Engineer: The target is an RNA polymerase sigma-70 region 2 domain-containing protein from Microcystis.

Target sequence: MLLSLNKTQNNSRQKHQSVTAEANLLKQLSLGEQKAFWSLWLSHQEYLYCRCINWMGGNRKDAEEALSRATIKAWEKLPIHAEKITNPQAWLTRMTHNVCVDIHREN

Starting minibinder: MSEEELEEEEKIIFRAGFSIAIEILKRLGMSDEDVEAFEEYGEYVAENGNSRERARALRIGILLIKRQIARR

Predicted complex (target, then binder):
Amino acid sequence: MLLSLNKTQNNSRQKHQSVTAEANLLKQLSLGEQKAFWSLWLSHQEYLYCRCINWMGGNRKDAEEALSRATIKAWEKLPIHAEKITNPQAWLTRMTHNVCVDIHREN
Amino acid sequence: MSEEELEEEEKIIFRAGFSIAIEILKRLGMSDEDVEAFEEYGEYVAENGNSRERARALRIGILLIKRQIARR
């Protein structure tokens, strides 16, 4: 039941729709439809949070700061880069990692 | 106070804080489309998020406000 129970009816459908839906969300973002941002971001948010935990040495407050800054940066950058993004998770992960690096330089 | 009463109080506090952030963003000149997108996110988090997700949404609101101020 690894995939199934957290959104009950959504598990199989959401997975299939996520692949197609992410391409559509990126298209919407490239056209200036900013509401698509939250649909895309929320599907990656917990994964990115876990990555931030690791990158920030287990510090949850630092991870939340990194993730929140990454949210703002993605809010700004995704519409600009959406046409060229072929792997959204990889792109978001790299961008988020760069935010964590920036925070370390400030400290 | 029961867990359910604490959760409802947290939602009330969240909605108040998030509404303040929205109002500030409007006054700072954020576009209607961006405001509407952020409002929809806030309503989703209010109804479906946990305490951590609500705190995160408020933090994002604060960061958006800082960004709007810095663009002046």

Analyst: All structures and outcomes here are computed predictions rather than laboratory measurements.

Engineer: The first trial is R59F, in binder helix 3. The arginine forms a salt bridge with target E64 and lies against S68. What happens?

Analyst: Predicted affinity falls. Phenylalanine still meets target S68 but loses the bridge, and its ring may suit this polar patch poorly.

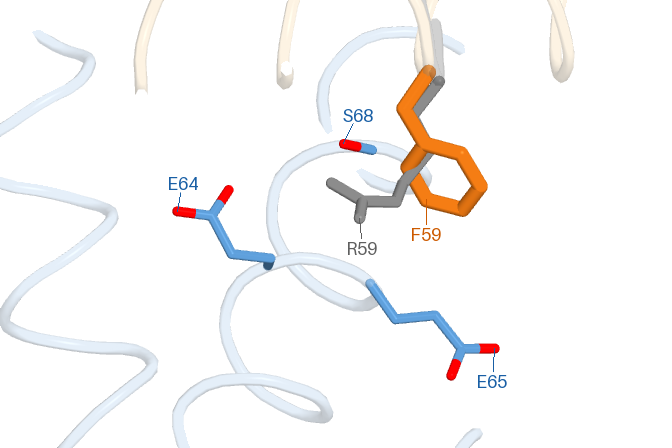
R59F is shown with the old side chain gray, the new one orange, and target E64, E65 and S68 blue. Each close-up shows one of several predicted models, with close polar atoms joined by dashes; the description keeps to bonds found in a majority of the models.

Engineer: What about E33Q in helix 2, where the glutamate hydrogen-bonds to the backbone of target Q34?

Analyst: It is predicted to be tolerated. Glutamine bonds to the backbone of target G32 instead. Without a gain, the starting design remains the running best.

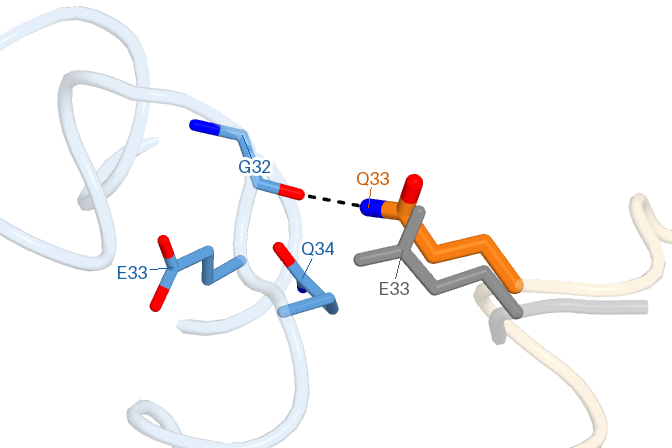
Binder E33Q appears beside target G32, E33 and Q34.

Engineer: In helix 3, R67 rests against target E76 and pairs with its charge. How does R67K fare?

Analyst: Predicted binding is about the same. Lysine, also positive, keeps both interactions.

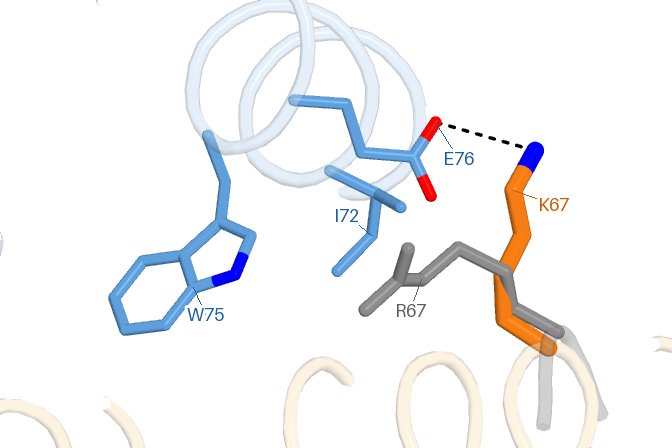
R67K is drawn with target I72, W75 and E76.

Engineer: And A21I, at a helix 1 position with no consistent target contact?

Analyst: The substitution is computed to be neutral. Isoleucine makes no lasting contact either.

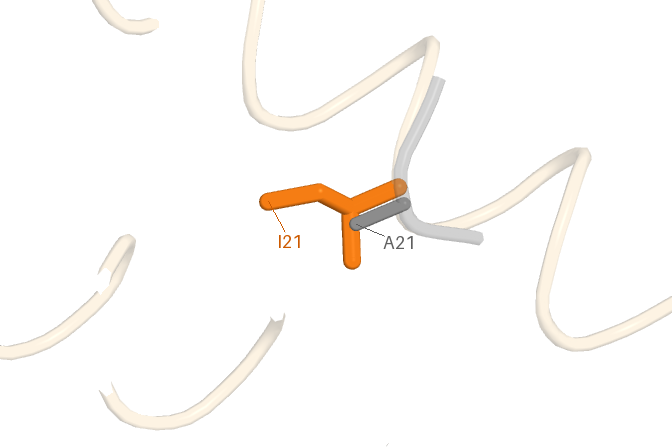
A21I is shown with no target residue near enough to draw.

Engineer: Y41 in helix 2 sits against target W38 and L42. What does Y41K do?

Analyst: It is predicted to be damaging. Lysine reaches target W38, but both it and binder Y44 lose touch with target L42. A flexible, charged chain probably covers this hydrophobic patch less well.

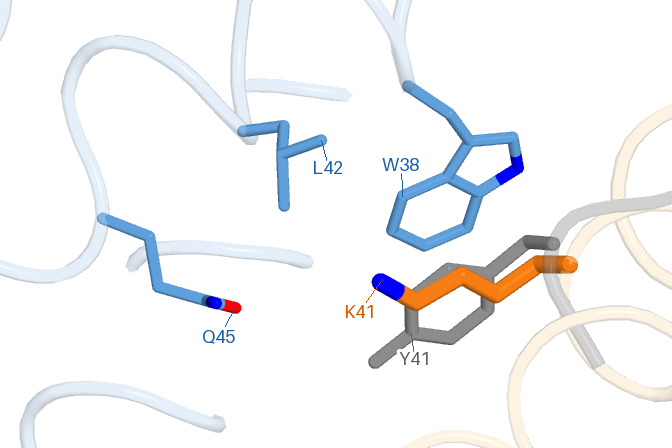
Y41K appears with target W38, L42 and Q45.

Engineer: And Y41L, replacing that same tyrosine on target W38 and L42?

Analyst: Predicted binding is weaker. Leucine also keeps W38 and misses L42, while binder R56 loses its hydrogen bond to target Q45. Hydrophobicity alone seems insufficient, so the ring's reach may matter.

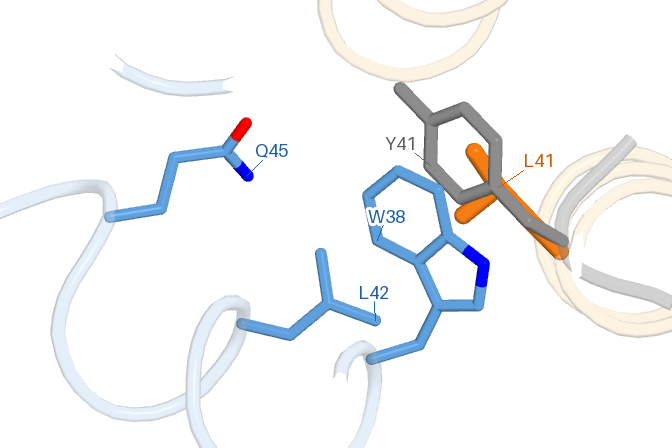
Y41L is drawn beside target W38, L42 and Q45.

Engineer: E33D shortens the binder glutamate that bonds to target Q34's backbone. What follows?

Analyst: Predicted affinity holds level. Aspartate has no persistent target contact, suggesting that the hydrogen bond is dispensable.

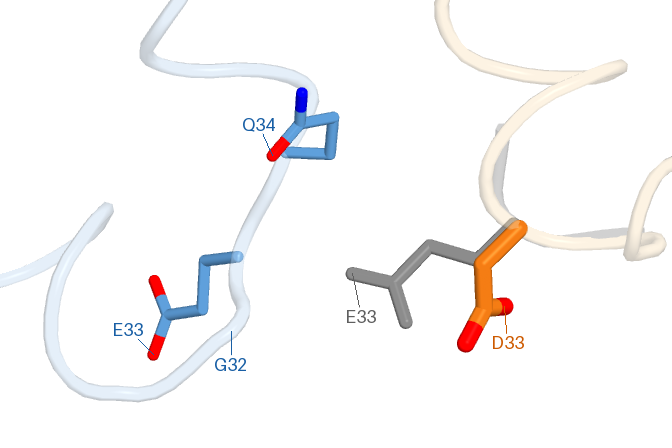
Binder E33D is shown near target G32, E33 and Q34.

Engineer: L63 in helix 3 nestles against target S68 and I72. How about L63N?

Analyst: That is computed to be unfavorable. The binder shifts, asparagine meets target E64 instead, and binder E36 and A37 lose target K35. Leucine's nonpolar contact with I72 probably helps hold the binder in position.

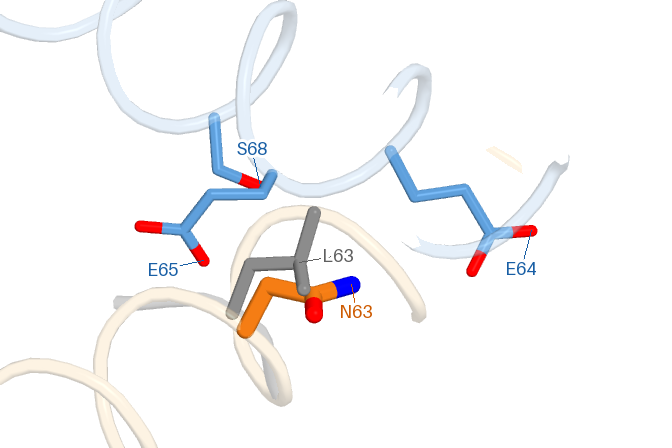
L63N appears with target E64, E65 and S68, with the old binder overlaid on the new pose.

Engineer: R52, also in helix 3, has a salt bridge to target E46. What comes of R52W?

Analyst: Predicted affinity falls. Tryptophan touches target Q45, E46, Y49 and L67, but the bridge goes, and binder R56 loses its links to Q45 and E46. The bulky ring may disrupt a polar network worth more than the added packing.

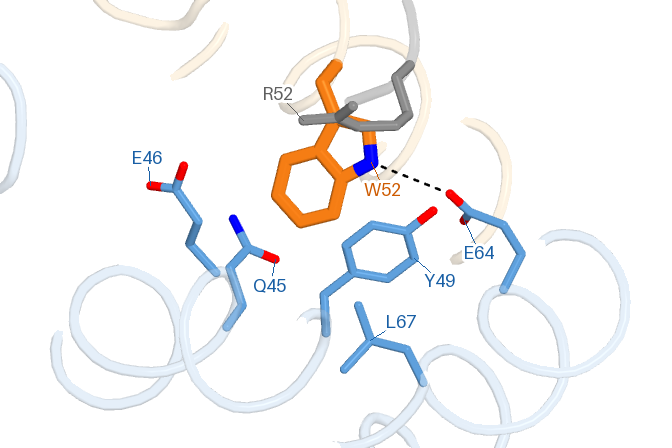
R52W is drawn among target Q45, E46, Y49, E64 and L67.

Engineer: In helix 2, E36 lies along target K35 and forms a salt bridge with it. And E36F?

Analyst: It is predicted to be tolerated. Phenylalanine only grazes K35, so this bridge appears to contribute little.

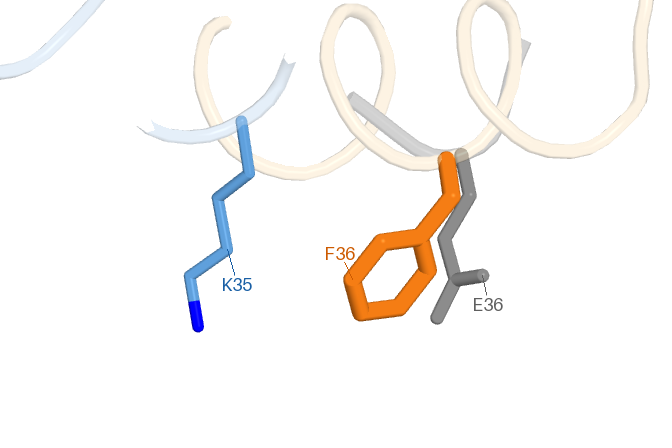
E36F is shown beside target K35.

Engineer: Binder E40, a turn along, makes the same contacts with target K35. What about E40Q?

Analyst: There is little change in predicted binding. Glutamine just brushes K35, and binder R52 and R56 lose their bridges to target E46. Those charge pairs seem dispensable too.

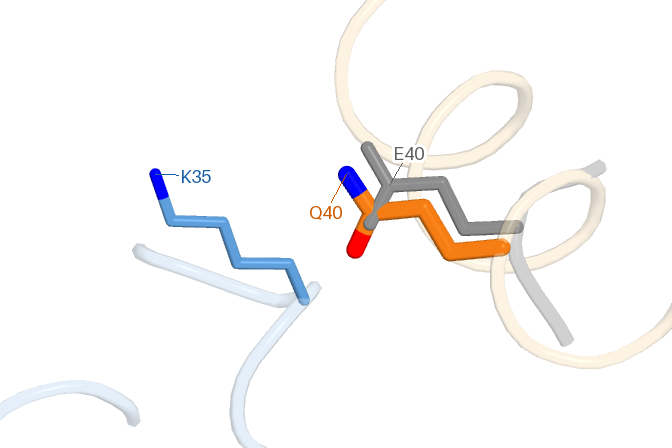
E40Q appears next to target K35.

Engineer: R59Q replaces the binder arginine that bridges to target E64 and touches S68. How does it compare?

Analyst: It is computed to be neutral. Like phenylalanine, glutamine keeps S68 and loses the bridge. The R59F penalty therefore probably reflects the ring's bulk or nonpolar character more than the missing charge.

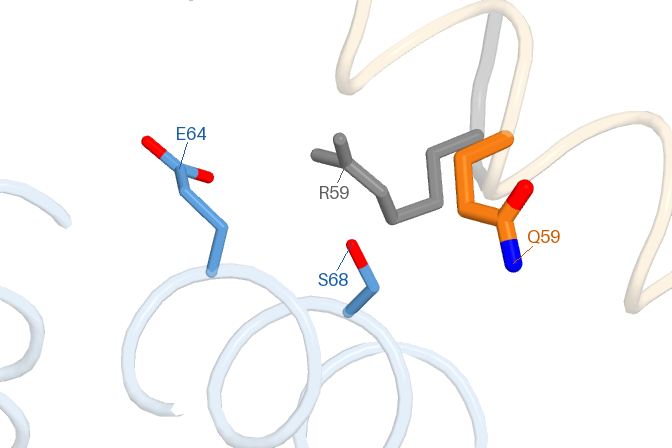
R59Q is drawn with target E64 and S68.

Engineer: I12 in helix 1 has no stable contact with the target. What does I12V do?

Analyst: Predicted affinity stays about level. Valine likewise makes no regular contact.

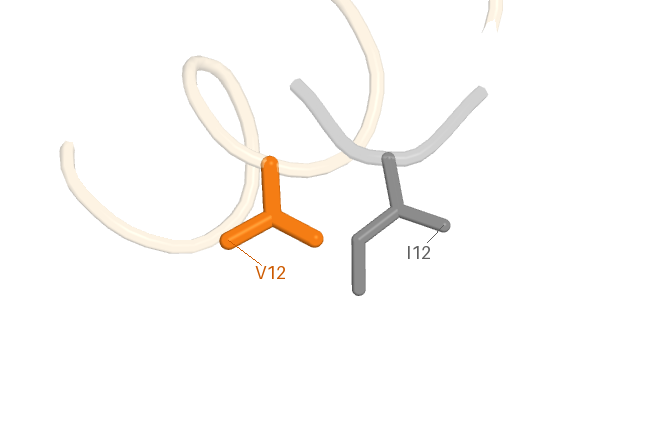
I12V is shown with no target residue within drawing range.

Engineer: I60 in helix 3 presses against target W38, S68 and T71. How does I60S fare?

Analyst: The substitution is predicted to be damaging. Serine only skims target T71 and I72, and is probably too small and polar to fill the space.

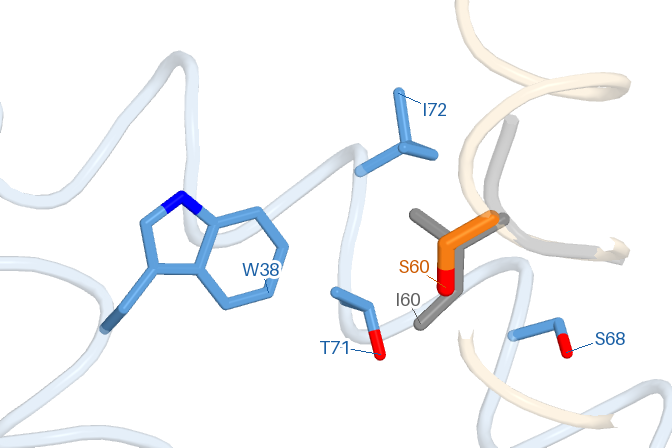
I60S appears among target W38, S68, T71 and I72.

Engineer: And R67M, replacing the binder arginine that touches and bridges to target E76?

Analyst: Predicted binding is essentially unchanged. Methionine lies against E76 without a bridge, suggesting that charge is optional here.

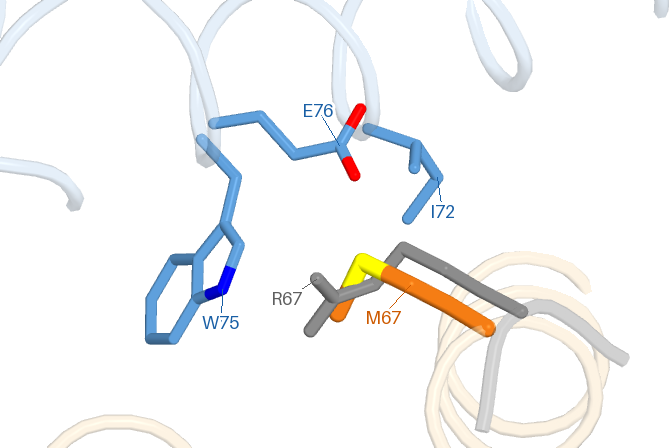
R67M is shown with target I72, W75 and E76.

Engineer: L64 in helix 3 contacts target I72. What happens with L64F?

Analyst: Predicted affinity rises sharply, making this the running best. Phenylalanine keeps target I72 and adds W38 and W75, while binder R59 gains a bridge to target E65. The larger ring likely fills hydrophobic space by the tryptophans that leucine leaves open.

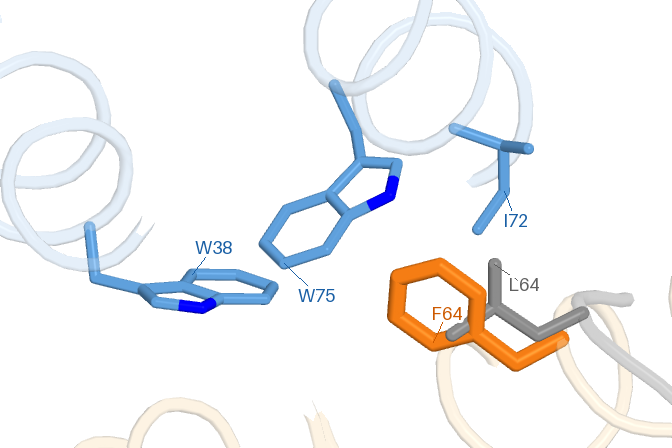
L64F is drawn with target W38, I72 and W75.

Engineer: With L64F carried forward, what about A37G in helix 2, where alanine touches target K35?

Analyst: Predicted binding is stronger, so this substitution is kept too. Glycine has only glancing contact with target K35 and W38. Removing the methyl group might ease the fit, but the contacts don't explain the gain.

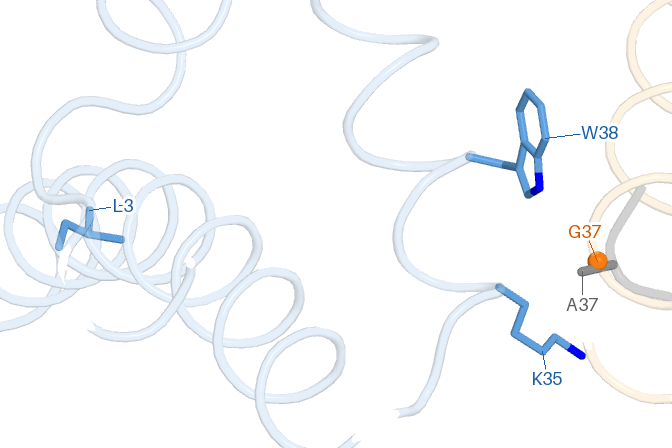
A37G appears with target L3, K35 and W38.

Engineer: Which design is best overall?

Analyst: The one carrying L64F and A37G, with a confidently modelled interface and far stronger predicted binding than the start.

Final sequence: MSEEELEEEEKIIFRAGFSIAIEILKRLGMSDEDVEGFEEYGEYVAENGNSRERARALRIGILFIKRQIARR

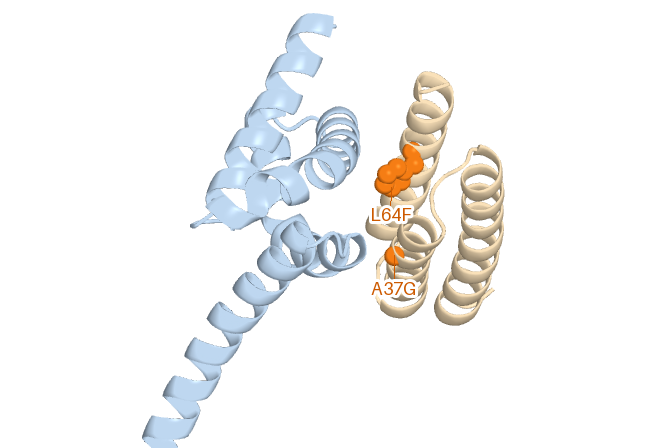
The whole final complex shows the target in pale blue and the binder in pale orange, with orange spheres marking the changes from the start.

Engineer: What does this target want from a binder?

Analyst: The predictions favor hydrophobic coverage of target W38, L42, I72 and W75 by binder helices 2 and 3. On the binder, that means phenylalanine at 64, tyrosine at 41, and substantial nonpolar side chains such as I60 and L63. They also prefer glycine to alanine at 37, at least alongside F64. Binder F38, Y44 and R56 contact the target too, though no trial substitutes them.

The surrounding charges look more forgiving, since binder positions 33, 36, 40, 59 and 67 each accept an uncharged replacement individually. The predictions favor keeping R52 and a polar residue at 59 facing the target's acidic patch. They disfavor bulky aromatics at those two positions, lysine or leucine at 41, and small polar side chains at 60 or 63.